# Nanobody variants against an HTH arsR-type domain-containing protein

The target is an HTH arsR-type domain-containing protein from Pseudomonadota.

Target sequence: MIDVDLAHKALAHPFRRIVLRWLKAPDTLLANAARLRSQHGVPLSSIAARSGLSQSTVSAHIAVLCEAGLIVATQVGQWRFVARDDSGIAAFVAQVVSDL

Starting nanobody, numbered sequentially rather than by an antibody scheme: QVQLQESGGGLVQPGGSLRLSCAASGTTLGDHRTGWYRQAPGKERELVASITSTGFTSYAESVEGRFTISRDNVKNTLYLQMNSLKPEDTAMYYCRDYYWGSWGQGTQVTVSS

Here is the predicted structure of the unmutated complex.
């Protein structure tokens, strides 16, 4: 059984849905900073730059998405990378289809 | 620096049991969602079980009723108790802190007769 309550709450916020969409196509986030792409995803700073929000504001949204099981974040040195959790997202979608 | 080290894998017969451990340093496992993933040869890494910072557990349908995730906050260690193991449970198993972690080397679980 998958608990979907946190995922539904996380997705109620438009910016967090935008982040998930951007992470589907991370090259569009990195247009002028392609060298910053990592096997761990895209830098949090790229999300902040694209959105115009502060890094601390973006970090708070990332924490909500992580606790919901929709994304994962990785710290490498001073860089914080963000990526979709594809299996977690797939499990959530399957539960929604089953229940609704 | 967050470091996660998985252990407890091995070779086991169908119907057997194993307990995996994930020792953490550089993070407090109780502060964030943490979980176990597995990757079988030729397949994508998939979520097996996770536990929220508040202790709510979630399981993939394929393992529900057979696997139990737990966390020992004193030892800063995540566990996966695996019972009634089947050949399809054969995989490399990884633990992860959702907010701070990266993928480690994992621990191999092999279920064969």
């Amino acid at each position: 059984m998958i608990d979907v309550d946190l995922a539904h709450k996380a997705l109620a916020h438009p910016f967090r849905r935008i982040v998930l969409r951007w992470l589907k196509a991370p090259d569009t986030l990195l247009a002028n900073a392609a060298r910053l792409r990592s096997q761990h995803g895209v830098p949090l700073s790229s999300i902040a730059a694209r959105s115009g929000l502060s890094q601390s504001t973006v970090s708070a949204h990332i924490a909500v998405l992580c606790e919901a099981g929709l994304i994962v974040a990785t710290q490498v040195g001073q860089w914080r990378f963000v990526a979709r959790d594809d299996s977690g997202i797939a499990a959530f979608v399957a539960q929604v289809v089953s229940d609704l | 620096q967050v470091q996660l080290q998985e252990s407890g894998g091995g070779l086991v017969q169908p119907g057997g049991s194993l307990r995996l451990s994930c020792a953490a340093s550089g993070t407090t496992l109780g502060d964030h969602r943490t979980g176990w993933y597995r990757q079988a040869p030729g397949k994508e890494r998939e979520l097996v079980a996770s536990i929220t910072s508040t202790g709510f557990t979630s399981y993939a349908e394929s393992v529900e009723g057979r696997f139990t995730i737990s966390r020992d906050n004193v030892k800063n260690t995540l566990y996966l108790q695996m019972n009634s193991l089947k050949p399809e449970d054969t995989a490399m198993y990884y633990c992860r802190d959702y907010y701070w972690g990266s993928w480690g080397q994992g621990t191999q679980v092999t279920v064969s007769s």

All structures and outcomes here are computed, so each variant's standing reflects a prediction and not a laboratory measurement.

## Y59L

Replacing the binder's Y59, in CDR2, with leucine leaves predicted affinity about the same. The tyrosine only grazes the target's M1 and I2. The leucine forms a backbone-to-backbone hydrogen bond with M1, while the binder's E64 loses its bond to that residue's backbone. Trading one bond to the chain end for another may explain the even result. The starting sequence remains the working design.

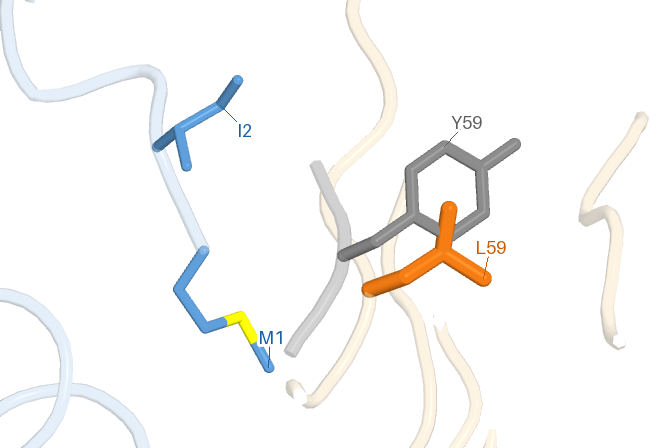
Y59L beside the target's M1 and I2, with the old side chain in gray, the new one in orange and target residues in blue. Here and below, any dashes link polar atoms that lie close in one sampled model; only those that persist from model to model count as bonds in the text.

## W100Y

With W100Y in CDR3, the variant ranks lower. The tryptophan lies against the target's Q75 and R80, whereas the smaller tyrosine keeps only R80. The binder's Y99 also comes off the target's C66, and a hydrogen bond to the target's M1 backbone passes from the binder's E64 to its S58. Reduced packing around CDR3 may be the cost in this setting, and W100 stays.

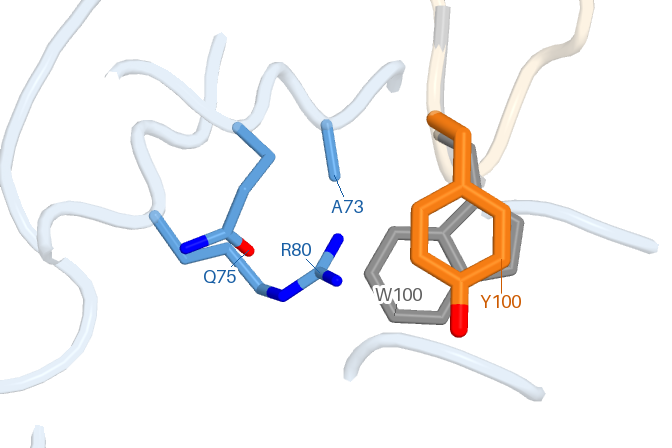
W100Y with the target's A73, Q75 and R80.

## Y98R

Predicted affinity falls sharply when CDR3's Y98 becomes arginine. The tyrosine packs against the target's C66, G69 and V72, pairs its backbone with A73 and hydrogen bonds to D85. Arginine could in principle pair with that aspartate, but the variant has no reliable binding pose. A flexible, charged side chain is probably a poor substitute for a flat ring on this largely nonpolar patch. Y98 is kept.

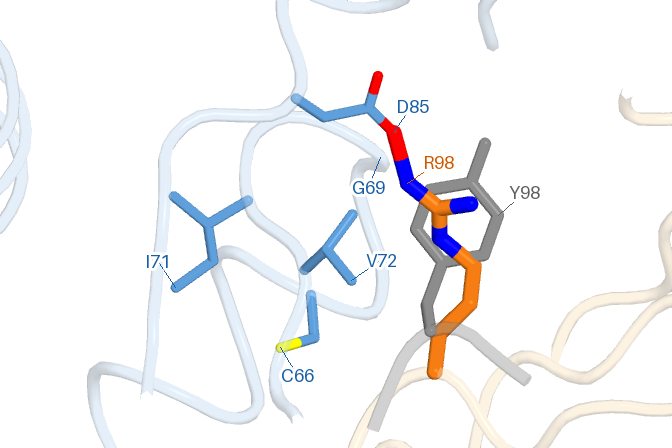
Y98R among the target's C66, G69, I71, V72 and D85.

## R96V

The replacement R96V, in CDR3, ranks higher than the working design. The arginine rests on the target's V72 and hydrogen bonds to T74 and the backbone of A73, while valine only brushes V72 and A73.

The gain therefore seems to come from the surroundings. The binder's G101 picks up a backbone-to-backbone bond with the target's Q75, its L47 packs against S87, and its S58 takes over the bond to M1 from E64. Against that, the binder's Y98 loses packing with G69, and Y99 with C66. Removing a long, charged side chain may let CDR3 settle more comfortably along the target's strand. R96V enters the working design.

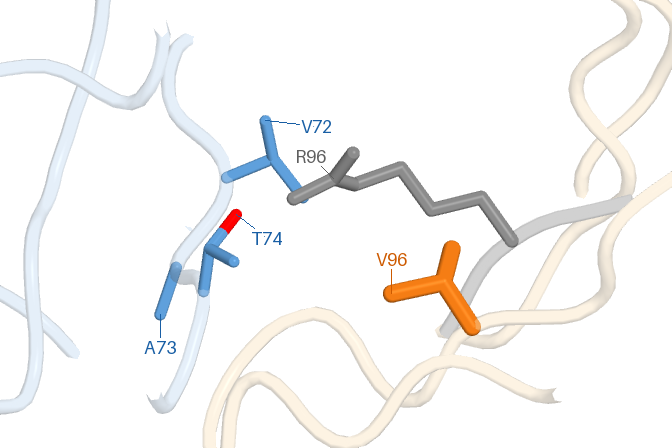
R96V next to the target's V72, A73 and T74.

## R33Y

R33Y, in CDR1, ranks far worse. The arginine hydrogen bonds to the backbone of the target's C66 and E67, bonds to E67 through its own backbone, and packs against E67 and G69. With tyrosine, no dependable pose emerges. These target residues lie where a helix gives way to a loop, and arginine's positive charge and several donors plausibly suit the backbone carbonyls there in a way tyrosine cannot match. The working design retains R33.

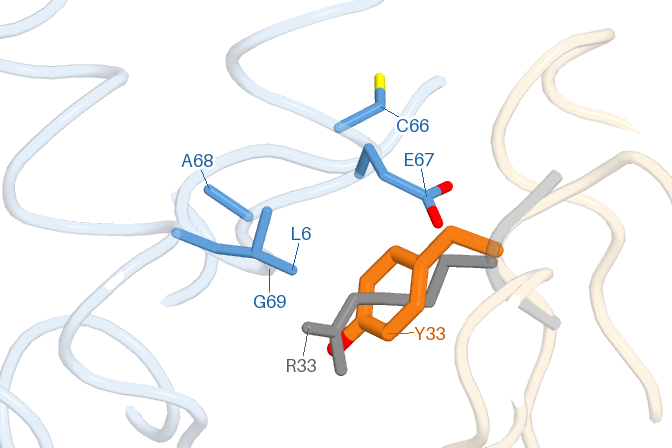
R33Y, overlaid on the earlier design's pose, with the target's L6, C66, E67, A68 and G69.

## Y99G

Predicted affinity is much lower with glycine in place of CDR3's Y99. The tyrosine hydrogen bonds to the target's S59, packs against A63 and R80, and also bonds to R80 through its backbone, so it links a helix to a strand. The glycine variant cannot be placed on the target with confidence. Losing the ring and loosening the loop could both contribute. The replacement is dropped.

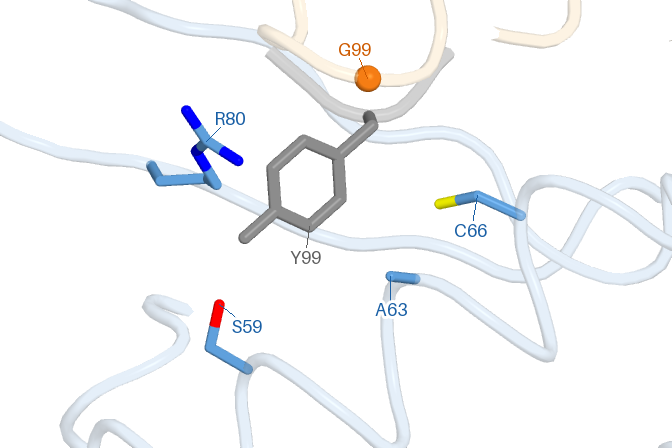
Y99G with the target's S59, A63, C66 and R80.

## T57K

Changing CDR2's T57 to lysine makes no appreciable difference to the ranking. Neither side chain holds a steady contact with the target, which likely explains the tolerance. The binder's Y99 loses its hydrogen bond to the target's S59 without an evident penalty, a hint that this bond is not the main contribution of that tyrosine. T57 stays.

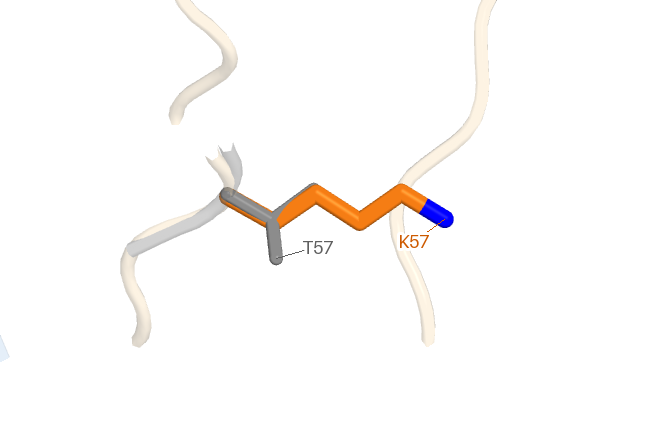
T57K, with no target residue near enough to be drawn.

## S58F

The S58F variant, also in CDR2, ranks about level with the working design. Serine hydrogen bonds to the backbone of the target's M1, and phenylalanine gives that up to pack against I2 and A91. This part of the interface appears to accept either a small polar contact or a larger nonpolar one. The working design keeps the serine.

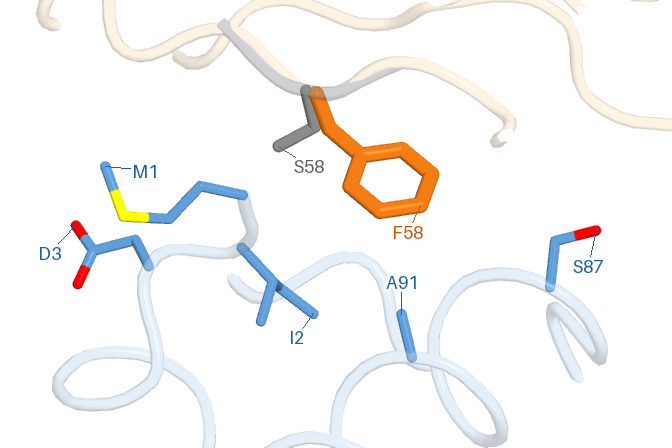
S58F near the target's M1, I2, D3, S87 and A91.

## Y98M

Methionine in place of the binder's Y98 ranks far lower. In the working design, the tyrosine packs against the target's C66 and V72 and hydrogen bonds to D85 and the A73 backbone. Methionine yields no trustworthy pose. It is nonpolar, so the charge of arginine cannot be the whole problem at this position. Both replacements lack the rigid ring and the hydroxyl, and Y98 is again retained.

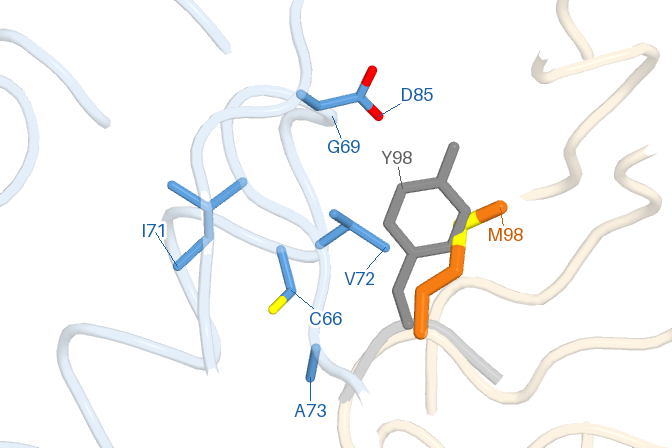
Y98M among the target's C66, G69, I71, V72, A73 and D85.

## Y99I

With isoleucine at the binder's position 99, predicted affinity falls steeply. The new side chain still packs against the target's A63 and adds C66, but the hydrogen bond to S59 is gone, as are both the packing and the backbone bond with R80. Since T57K loses the S59 bond at no clear cost, R80 is the likelier explanation. A flat ring can lie along an arginine in a way that neither isoleucine nor glycine can. Y99 stays.

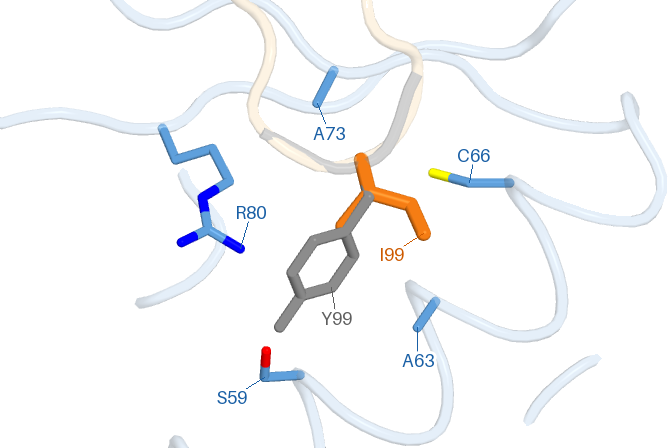
Y99I with the target's S59, A63, C66, A73 and R80.

## S53K

Predicted affinity rises when CDR2's S53 is replaced by lysine. The serine hydrogen bonds to the target's E67 through both its backbone and its side chain. Lysine keeps the backbone bond and exchanges the other for packing against the glutamate. Its longer chain offers more contact surface, and its positive charge may complement the acid, although no salt bridge is evident. S53K joins R96V in the working design.

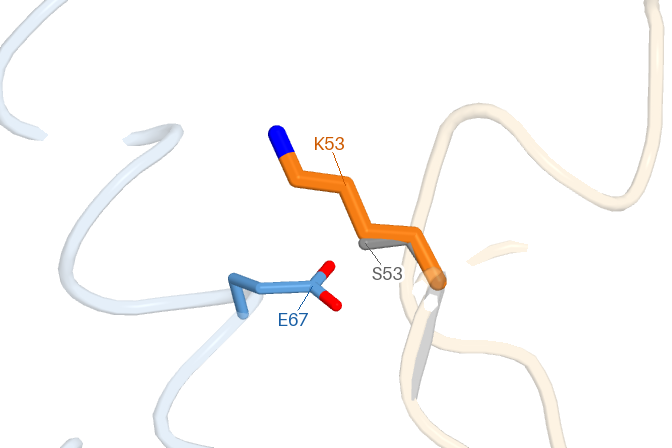
S53K beside the target's E67.

## Y98L

Y98L ranks much worse than the updated working design. Leucine makes only glancing contact with the target's C66, V72 and A73, and the tyrosine's hydrogen bonds to A73 and D85 disappear. The effect spreads: the binder's R33 loses its bond to the E67 backbone and its packing against G69, and the framework's Y37 loses its bond to D85. The binder's Y99 gains contact with C66, evidently too little to compensate. Y98 seems to hold its neighbors in place as well as making contacts itself, and it is kept.

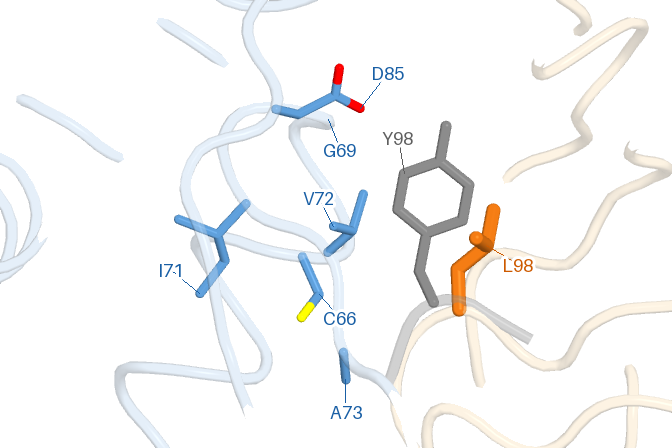
Y98L among the target's C66, G69, I71, V72, A73 and D85.

## R33G

Reducing the binder's R33 to glycine brings a large fall in predicted affinity. The arginine hydrogen bonds with the target's E67 and packs against E67 and G69, and without it the pose is undetermined. Glycine cannot crowd the site, so the result with tyrosine is unlikely to reflect bulk alone. The common factor appears to be the loss of arginine's own interactions. The working design is unchanged.

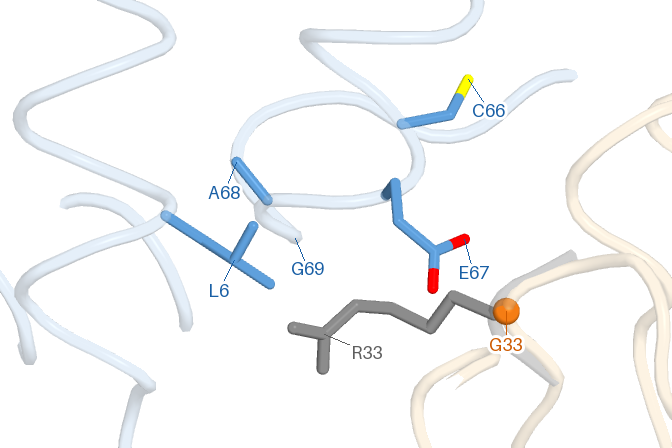
R33G, superimposed on the earlier design's pose, with the target's L6, C66, E67, A68 and G69.

## W100Y with S53K/R96V

Made in the design that now carries S53K/R96V, W100Y leaves predicted affinity essentially unchanged. Here the tryptophan packs only against the target's R80, and tyrosine lightly touches A73, Q75 and R80. The same replacement ranks lower in the starting design, where tryptophan also covers Q75. There may now be less to lose, though the contacts do not explain why weaker packing against R80 goes unpenalized. W100 remains.

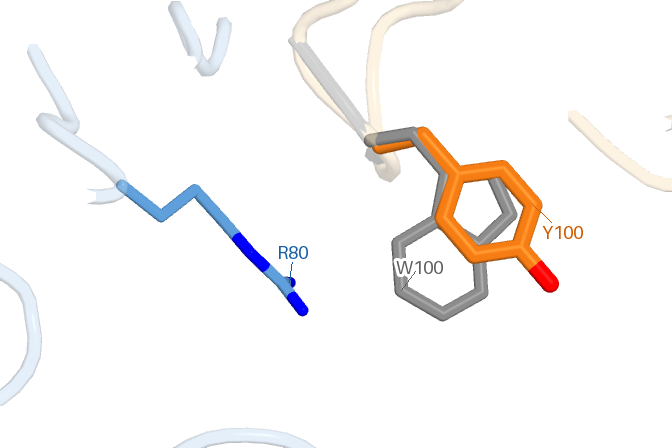
W100Y next to the target's R80.

## G101T

The variant with threonine at CDR3's G101 ranks far lower. Glycine pairs its backbone with the target's Q75. Threonine keeps that bond, adds another with the A73 backbone and packs against T74. In the framework, however, the binder's W103 loses its bond to the A73 backbone and L47 comes off the target's S87. A branched side chain may shift how the binder lies along the strand, so that local gains cost contacts elsewhere. G101 is kept.

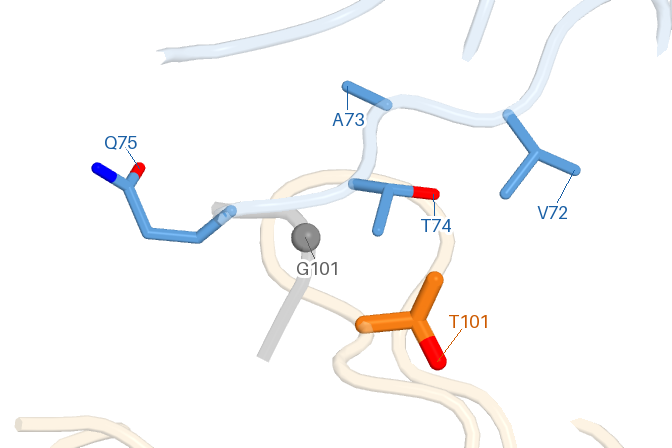
G101T along the target's V72, A73, T74 and Q75.

## R33S

Predicted affinity is far lower with serine at the binder's position 33. The arginine's contacts with the target's E67 and G69 give way to a complex with no well-defined pose. Serine can donate a hydrogen bond, but it is short and uncharged. Together with tyrosine and glycine, it suggests that this site needs arginine's reach, its charge or both. R33 stays.

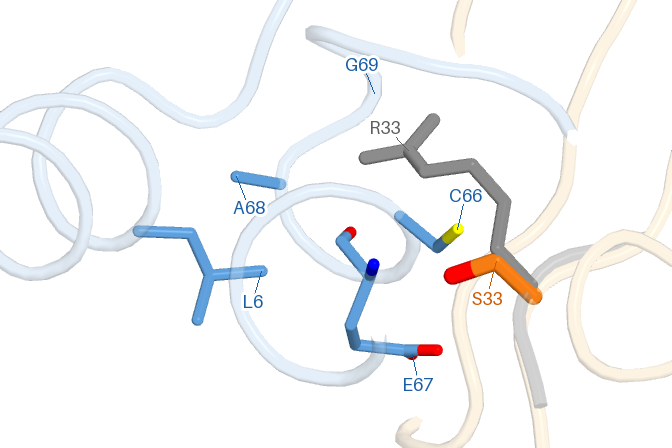
R33S, placed on the earlier design's pose, with the target's L6, C66, E67, A68 and G69.

## The resulting design and what the target favors

The best design overall carries S53K/R96V. It ranks higher than the starting nanobody, and its predicted interface is moderately confident.

Final sequence: QVQLQESGGGLVQPGGSLRLSCAASGTTLGDHRTGWYRQAPGKERELVASITKTGFTSYAESVEGRFTISRDNVKNTLYLQMNSLKPEDTAMYYCVDYYWGSWGQGTQVTVSS

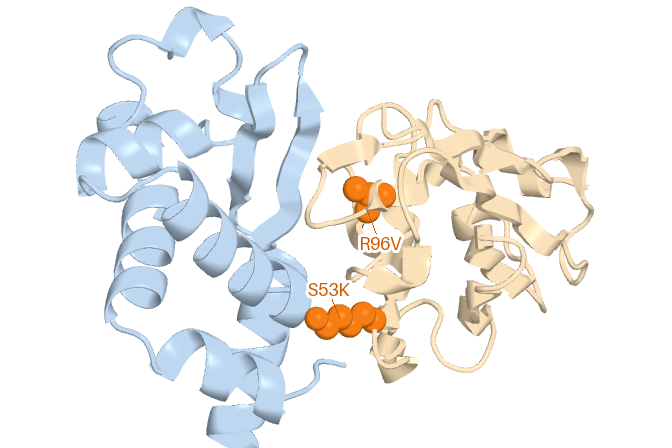
The whole final complex, with the target in pale blue, the binder in pale orange and the side chains that differ from the start as orange spheres.

The predictions favor a binder built around R33, Y98 and Y99, where every replacement tried ranks far worse. Arginine at 33 meets the helix end at the target's E67 and G69. Tyrosine at 98 covers C66 and V72 and bonds to A73 and D85, and tyrosine at 99 lies against A63 and R80. Aliphatic side chains substitute for neither ring, though other aromatics are untested at both positions.

Along the target's strand from V72 to Q75, the predictions prefer valine to arginine at binder position 96 and glycine to threonine at 101, with the framework's W103 bonding to A73 and T74. Beside the target's E67, they prefer lysine to serine at 53. Binder positions 57, 58 and 59 each tolerate the one replacement tried, and position 100 accepts tyrosine for tryptophan only in the later design.

The changes to avoid, on these predictions, are removing R33, replacing Y98 or Y99 with non-aromatic residues, and adding a branched side chain at 101, where extra local contacts come at the expense of the framework's hold on the target.